Mutating a minibinder against an Arthrobacter HPt domain protein

Target, an HPt domain-containing protein from Arthrobacter: MLPALDEAVFATLAQELRSYPEALQFLADFDSMLPGRISRIGAALECGEGEEMTTALLSLHASAAMAGACELQHSTADALTTIRCSGVPLGYAHQLVLQLTDQAQHFTSSYRAFRHEAL

Starting minibinder, 81 residues: MSEKIKELQEAVESAKEKVIEDPDSLEEVDMLVVKEAVEFYKEFEDDDDDDDEEEEFEKIIRKILVKFFVFLFKVKKERKR

Predicted structure:
């Protein structure tokens, strides 16, 4: 079972930034950007723009990996593999956007609970 | 290996300068830096000779990207205000 927020990854982020408050701010900023990043992925998939699809997914994947958003990290990795191996199946963009949106909601809830306990 | 890390650092610095000069380029710059960083990760994933060295490079690359994303988030917040 993948956590929506991996606290061990967060600890690594805090160590890398040498600042617990800066690591919390990274998560806040990541959370605030999620709707825009998901929308960009959906738009790229609908238009079939191959380079844009890959880059939009990689952008979310990399930032999710840094934030400890394991569900989003895995789903974007799976999407990259799907596009590379199979192309973009009919209806795939809608399905992926719904999945990522649900996972973004899970991350936001977990992050808010985590932040509350950390304060 | 060292050369590739230097290339990523130079790409990040160039991207920061472009965003400062033209804040409307923020989305394009974000895409370019992430694409370059992921290509570095792909090269390390295919290297099966030295897992310890691969782990150290991944940590360095992650640190560079974290600092870059922190910069981008600050710029985005300033533009919205």
């Amino acid at each position: 079972m993948l956590p929506a927020l991996d606290e061990a990854v967060f600890a690594t982020l805090a160590q890398e930034l040498r600042s617990y408050p800066e690591a919390l701010q990274f998560l806040a900023d990541f959370d605030s950007m999620l709707p825009g990043r998901i929308s960009r992925i959906g738009a790229a998939l609908e238009c079939g723009e191959g380079e844009e699809m890959t880059t939009a997914l990689l952008s979310l994947h990399a930032s999710a990996a840094m934030a400890g958003a394991c569900e989003l990290q895995h789903s974007t990795a799976d999407a990259l593999t799907t596009i590379r191996c199979s192309g973009v199946p009919l209806g795939y963009a809608h399905q992926l956007v719904l999945q990522l949106t649900d996972q973004a909601q899970h991350f936001t809830s977990s992050y808010r609970a985590f932040r509350h306990e950390a304060l | 290996m060292s050369e590739k890390i230097k290339e990523l650092q130079e790409a990040v610095e160039s991207a920061k300068e472009k965003v400062i000069e033209d804040p409307d380029s923020l989305e394009e710059v974000d895409m370019l830096v992430v694409k370059e960083a992921v290509e570095f990760y792909k090269e390390f994933e295919d290297d099966d000779d030295d897992d310890d060295e691969e782990e150290e490079f991944e940590k360095i690359i992650r640190k560079i990207l974290v600092k870059f994303f922190v910069f981008l988030f600050k710029v985005k917040k300033e533009r919205k205000r």

The site lies on the target's helices. Its nonpolar residues include L13, L17, F26, M33, L58 and M66, and its charged ones include E16, D29, R37, R40 and E51. The binder meets it with its second and third helices. All structures and effects on binding described here are computed, and none has been tested by experiment. Each mutant is made from, and compared with, the best design so far.

The first mutant is M31F, in helix 2, where the methionine lies against the target's R40 and T55. It is predicted to leave the strength of the interaction about the same. The phenylalanine keeps T55 and trades R40 for the target's E51, so one large nonpolar side chain seems to serve as well as another here. M31 stays.

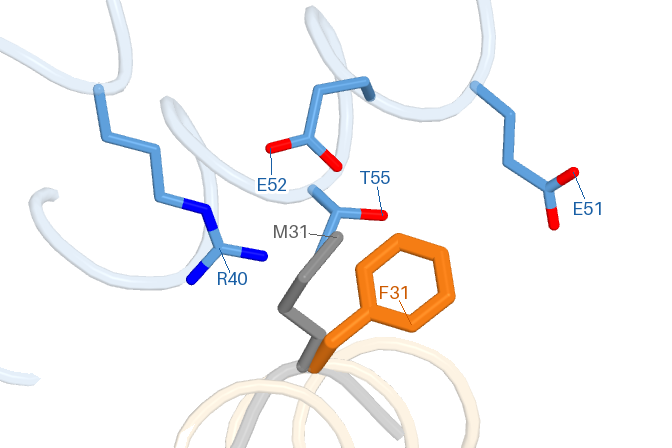
M31F beside target R40, E51, E52 and T55, with the old side chain gray, the new one orange and target residues blue. Each close-up shows one of several predicted models, with close polar atoms joined by dashes; some don't hold up in repeat predictions, and the text doesn't count them.

The next mutant combines V38H and V66L. V38, in helix 2, touches the target's L58, and V66, in helix 3, touches its L13, L17 and M66. This variant is a stronger predicted binder, and both mutations are kept. H38 still meets L58, while L66 also reaches the target's E16 and F26. The longer leucine may fill this largely nonpolar patch better, offsetting the hydrogen bonds that binder R62 loses to the target backbone, although H38 could contribute too.

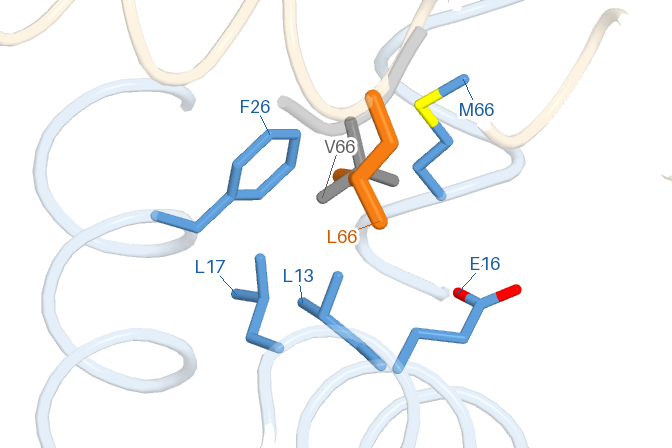
V66L among target L13, E16, L17, F26 and M66.

D30E and M31G alter neighbors in helix 2. D30 forms a salt bridge with the target's R37 and a hydrogen bond with its S59, while M31 rests on its R40, T55 and A56. Predicted binding goes up, and the pair is carried forward. E30 preserves both polar interactions, G31 only grazes the target, and binder K35 gains contact with the target's T54 and L58. Removing the methionine's bulk may let the helix settle differently, but the effect of the longer acid cannot be separated from this.

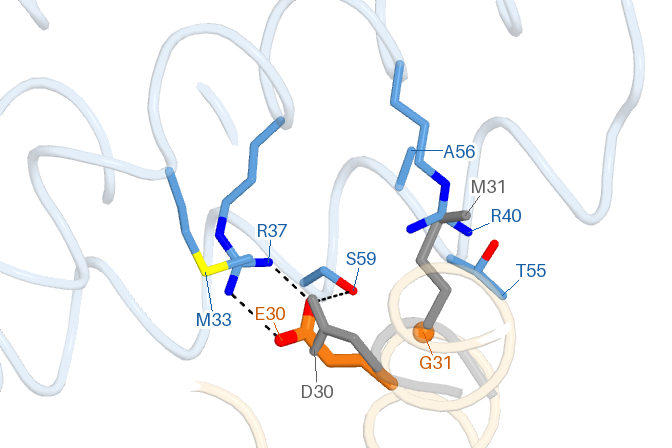
M31G and D30E with target M33, R37, R40, T55, A56 and S59.

L65I and K77R both fall in helix 3. L65 touches the target's M66, and K77 makes a salt bridge with its D29. According to the prediction, this mutant binds better, so it becomes the best design so far. I65 keeps the same partner, and R77 retains the salt bridge while extending to the target's Q25. Arginine's broad guanidinium group may suit this polar spot, though neither mutation is tried alone.

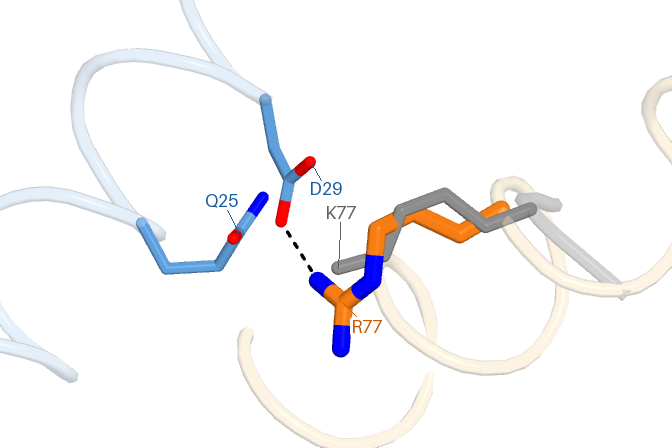
K77R with target Q25 and D29.

E30R and I65R introduce arginines in place of the glutamate that bonds to the target's R37 and S59 and the isoleucine that touches its M66. The pair is predicted to hurt binding badly and is dropped. R30 loses both bonds and puts a positive charge near R37, so repulsion is a likely cause. R65 still reaches M66, but a charged residue beside that nonpolar side chain may add to the cost.

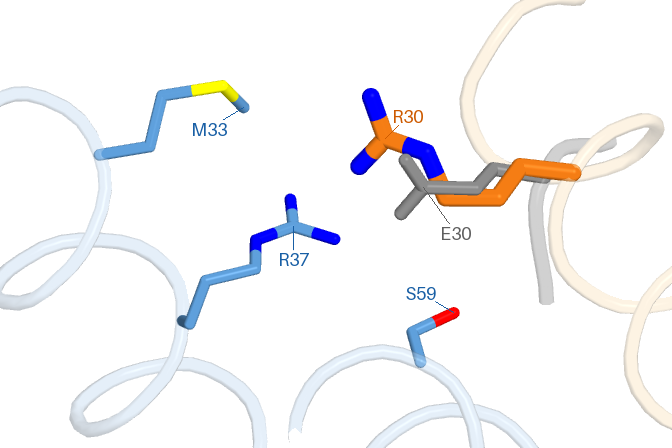
E30R with target M33, R37 and S59.

F44V changes a helix 2 residue that has no lasting contact with the target. After this mutation, the predicted affinity is about the same. The valine makes no lasting contact either, as fits a position outside the interface, and F44 is retained.

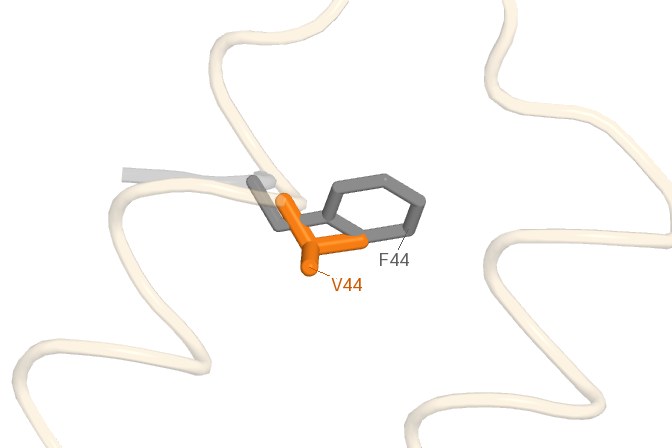
F44V, with no target residue near enough to be drawn.

K76Y replaces a helix 3 lysine that, in the current design, does not consistently touch the target. The mutation is predicted to strengthen the interaction and is adopted. The tyrosine lies against the target's S32 and M33 and hydrogen-bonds to S32, including its backbone. Binder K80 also gains a hydrogen bond to S32. Tyrosine probably suits this spot because its ring can cover the methionine while its hydroxyl finds a polar partner.

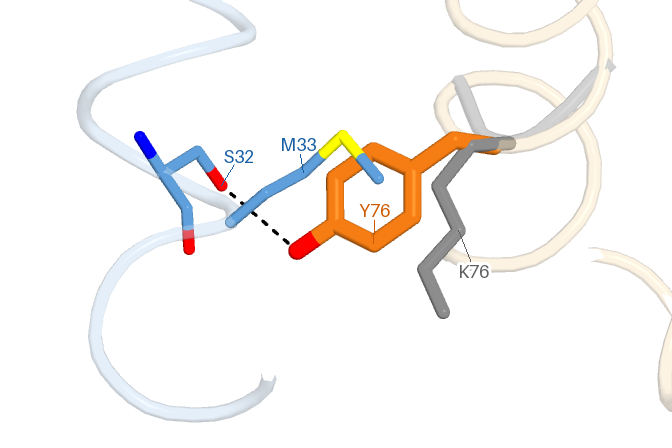
K76Y with target S32 and M33.

L26A and E27Q change adjacent residues of helix 2. Binder L26 brushes the target's M33, and E27 lies against its R40. This variant is a much weaker predicted binder and is set aside. A26 loses touch with the target, while Q27 still meets R40 but has no charge to complement it. Farther along the helix, binder G31 loses a backbone hydrogen bond to the target's S59, and K35 loses the target's T54 and T55. Weaker electrostatic attraction and a shifted helix could both be responsible.

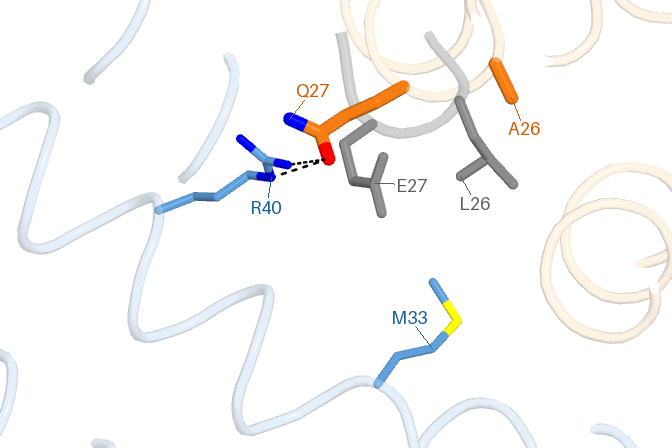
E27Q and L26A with target M33 and R40.

The next mutant carries K35R and Y76K. K35 stretches across the target's T54, T55 and L58 and forms a salt bridge with its E51, while Y76 engages its S32 and M33. Predicted binding drops sharply, and neither mutation is kept. R35 maintains the salt bridge and hydrogen-bonds to T55 but leaves L58. K76 scarcely reaches M33, and the binder's hydrogen bonds to S32 disappear. Undoing the favorable K76Y probably explains part of the loss, leaving the arginine's share uncertain.

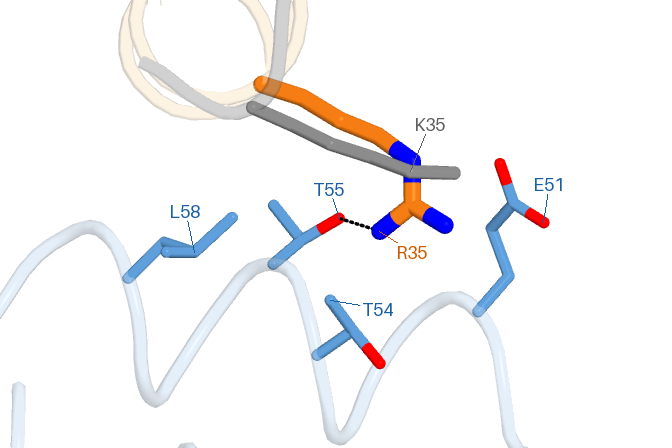
K35R with target E51, T54, T55 and L58.

E27Q is now paired with I65L, changing the residues that touch the target's R40 and M66, respectively. According to the prediction, this mutant binds worse, so E27 and I65 remain. Both contacts survive, and Q27 adds a backbone hydrogen bond with R40. The contacts therefore explain little. Losing the negative charge near R40 is a plausible cause, shared with the earlier E27Q mutant, but leucine may also fit less well than isoleucine.

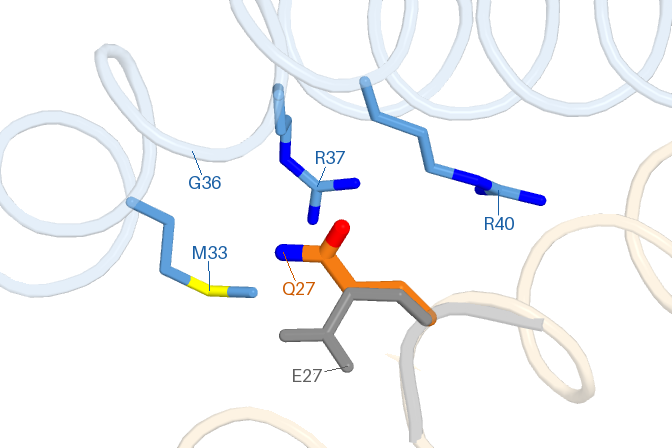
E27Q with target M33, G36, R37 and R40.

R62N and F73L shrink two side chains in helix 3. R62 forms a salt bridge with the target's E16 and touches its M66, while F73 sits against its F26, D29 and M33. Together the mutations are predicted to hurt binding severely, and they are discarded. N62 loses E16 and makes only a glancing contact with M66. L73 keeps the phenylalanine's partners, although it offers them less surface. The broken salt bridge is the most visible explanation, but the smaller leucine may matter as well.

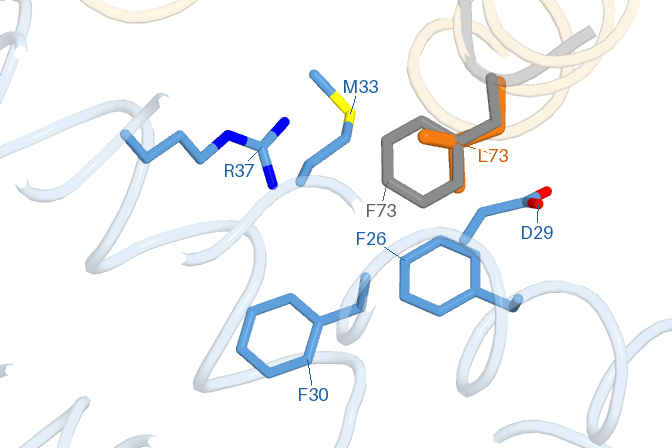
F73L with target F26, D29, F30, M33 and R37.

K35N and R62Y replace the binder's salt-bridge partners for the target's E51 and E16. After these mutations, the predicted affinity is lower, and the basic residues stay. N35 makes just a hydrogen bond to the target's T55, giving up the lysine's broad contact. Y62 still lies against the target's E16 and M66 but cannot form an ion pair. The likely reading is that neutral residues serve these acidic spots less well, though the loss cannot be assigned to either position.

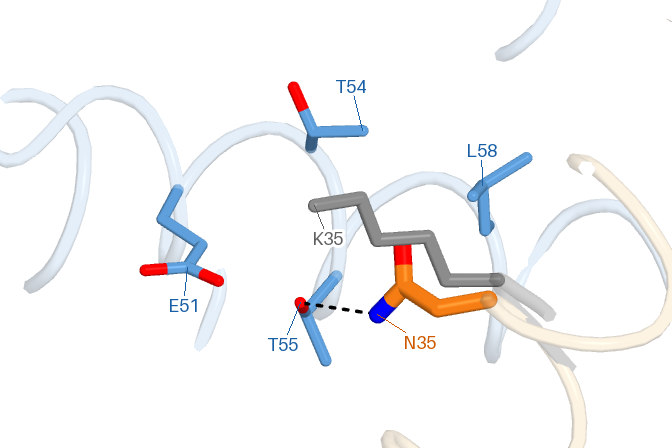
K35N with target E51, T54, T55 and L58.

Y76I changes only the tyrosine that covers the target's M33 and hydrogen-bonds to its S32. The mutation is predicted to weaken the interaction, and Y76 is retained. Isoleucine still touches M33 but loses S32. Taken with the result for lysine, this suggests that nonpolar contact alone is insufficient to match tyrosine, whose reach and hydroxyl let it engage both residues.

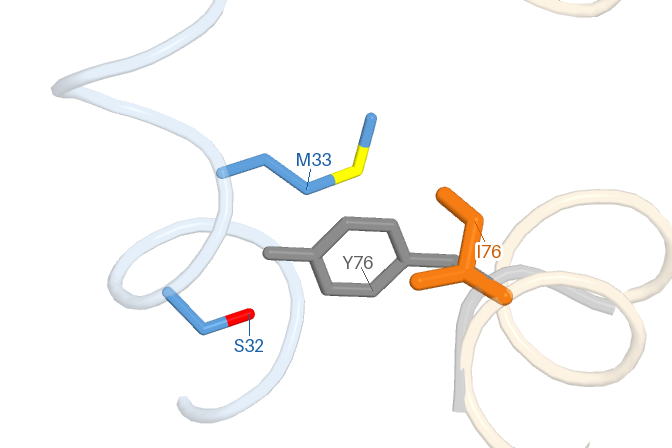
Y76I with target S32 and M33.

E28K and K42N alter charges in helix 2. E28 makes only slight contact with the target's R40, and K42 sits near the like charge of its R84. In predicted binding, this variant is little different from the best design so far, which stands. K28 remains marginal to R40, and N42 has no regular target partner. These peripheral charges may count for little, or a small penalty at 28 may cancel the relief of repulsion at 42.

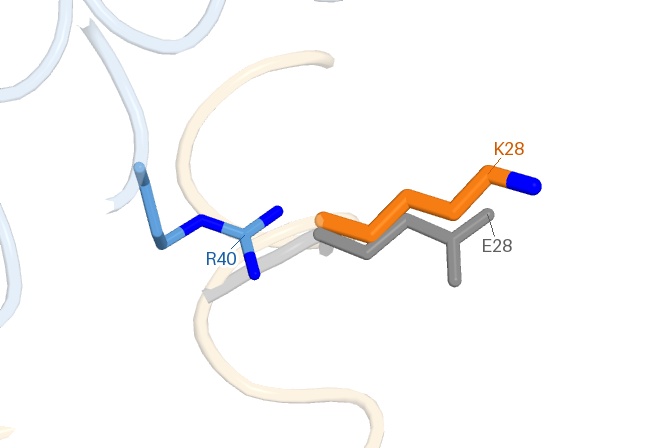
E28K with target R40.

V34Y and I65K replace two branched nonpolar residues, which touch the target's L58 and M66, respectively. Predicted binding falls steeply, and the mutant is dropped. Y34 meets the target's A62 instead of L58, and binder G31 loses its backbone hydrogen bond to the target's S59, suggesting that the ring is too bulky for the valine's place. K65 still touches M66 but, like the earlier arginine, brings charge to a nonpolar contact. Either mutation could account for the result.

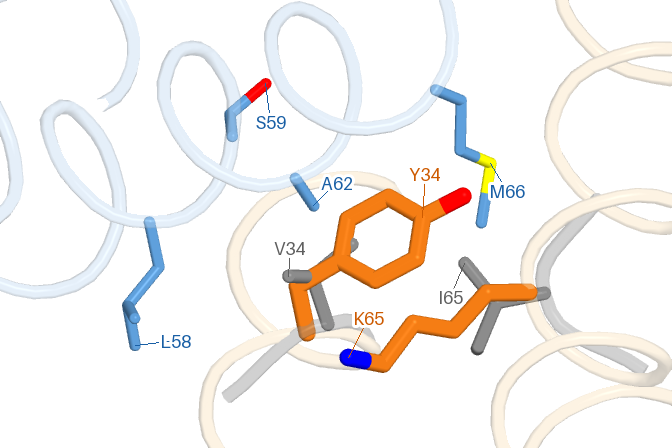
V34Y and I65K with target L58, S59, A62 and M66.

E27R and D46E come next, both in helix 2. E27 lies against the target's R40, whereas D46 has no persistent target contact. According to the prediction, this mutant binds far worse, and it is not kept. E46 also stays clear of the target, but R27 places a positive charge against R40, and the hydrogen bonds from binder E30 and G31 to the target's S59 are lost. Repulsion at 27 is the likelier cause, consistent with both glutamine mutants.

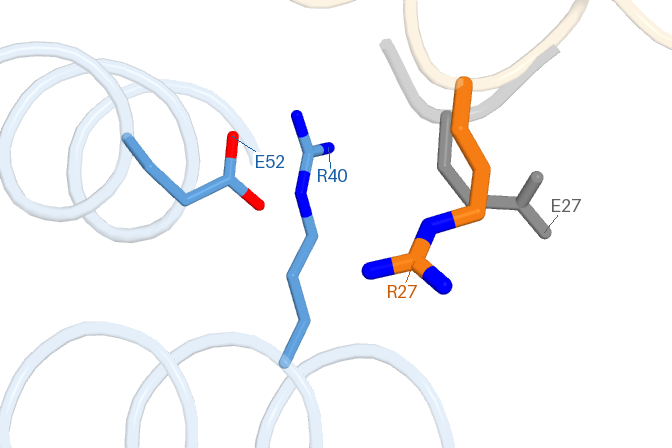
E27R with target R40 and E52.

L66M and F69S change the middle of helix 3. Binder L66 contacts the target's L13, E16, L17, F26 and M66, and F69 contacts its F26, A62, S63 and M66. The pair is predicted to hurt binding greatly and is rejected. The new methionine loses the target's F26, and the serine no longer reaches its A62 or S63. Replacing a large aromatic ring with a small polar group probably leaves the nonpolar center poorly filled, although the methionine may share responsibility.

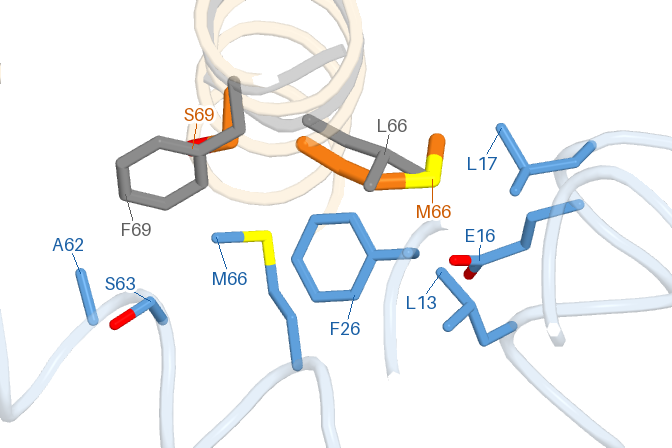
L66M and F69S with target L13, E16, L17, F26, A62, S63 and M66.

The best design overall is the one reached with K76Y, which also carries D30E, M31G, V38H, L65I, V66L and K77R. It is predicted to bind far better than the starting design, and its interface is modeled with confidence.

Its sequence is: MSEKIKELQEAVESAKEKVIEDPDSLEEVEGLVVKEAHEFYKEFEDDDDDDDEEEEFEKIIRKIILKFFVFLFKVYRERKR

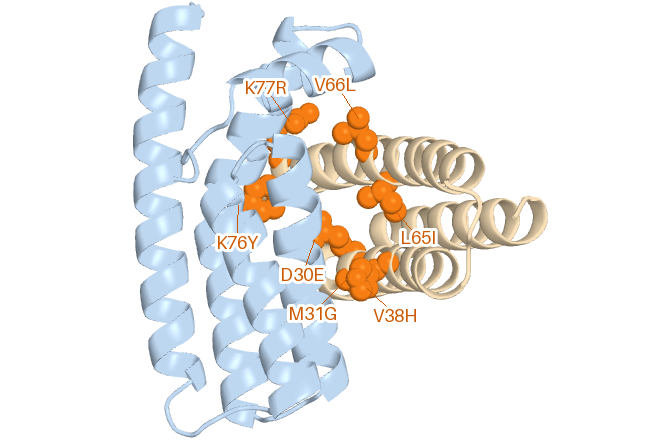
The whole final complex, with the target pale blue, the binder pale orange and side chains that differ from the start shown as orange spheres.

Against this target, the predictions favor a nonpolar center bordered by complementary charges. Binder I65, L66, F69 and F73 cover the patch formed by the target's L13, L17, F26, M33 and M66, while binder V34 and H38 meet the target's L58. Glycine at binder position 31 is compatible with a backbone hydrogen bond to the target's S59. Tyrosine at 76, which engages the target's S32 and M33, has the clearest support, because it is tested by single mutations.

Around this center, the predictions favor acidic residues at binder positions 27 and 30, facing the target's R40 and R37, and long basic residues at 35, 62 and 77, facing its E51, E16 and D29. They disfavor neutralizing the charges at binder positions 27, 35 and 62 and, most clearly, placing arginine opposite the target's arginines. Charge at binder position 65, a large ring at 34 and smaller side chains at 69 or 73 also appear best avoided, although each of these inferences rests on mutants with a second change.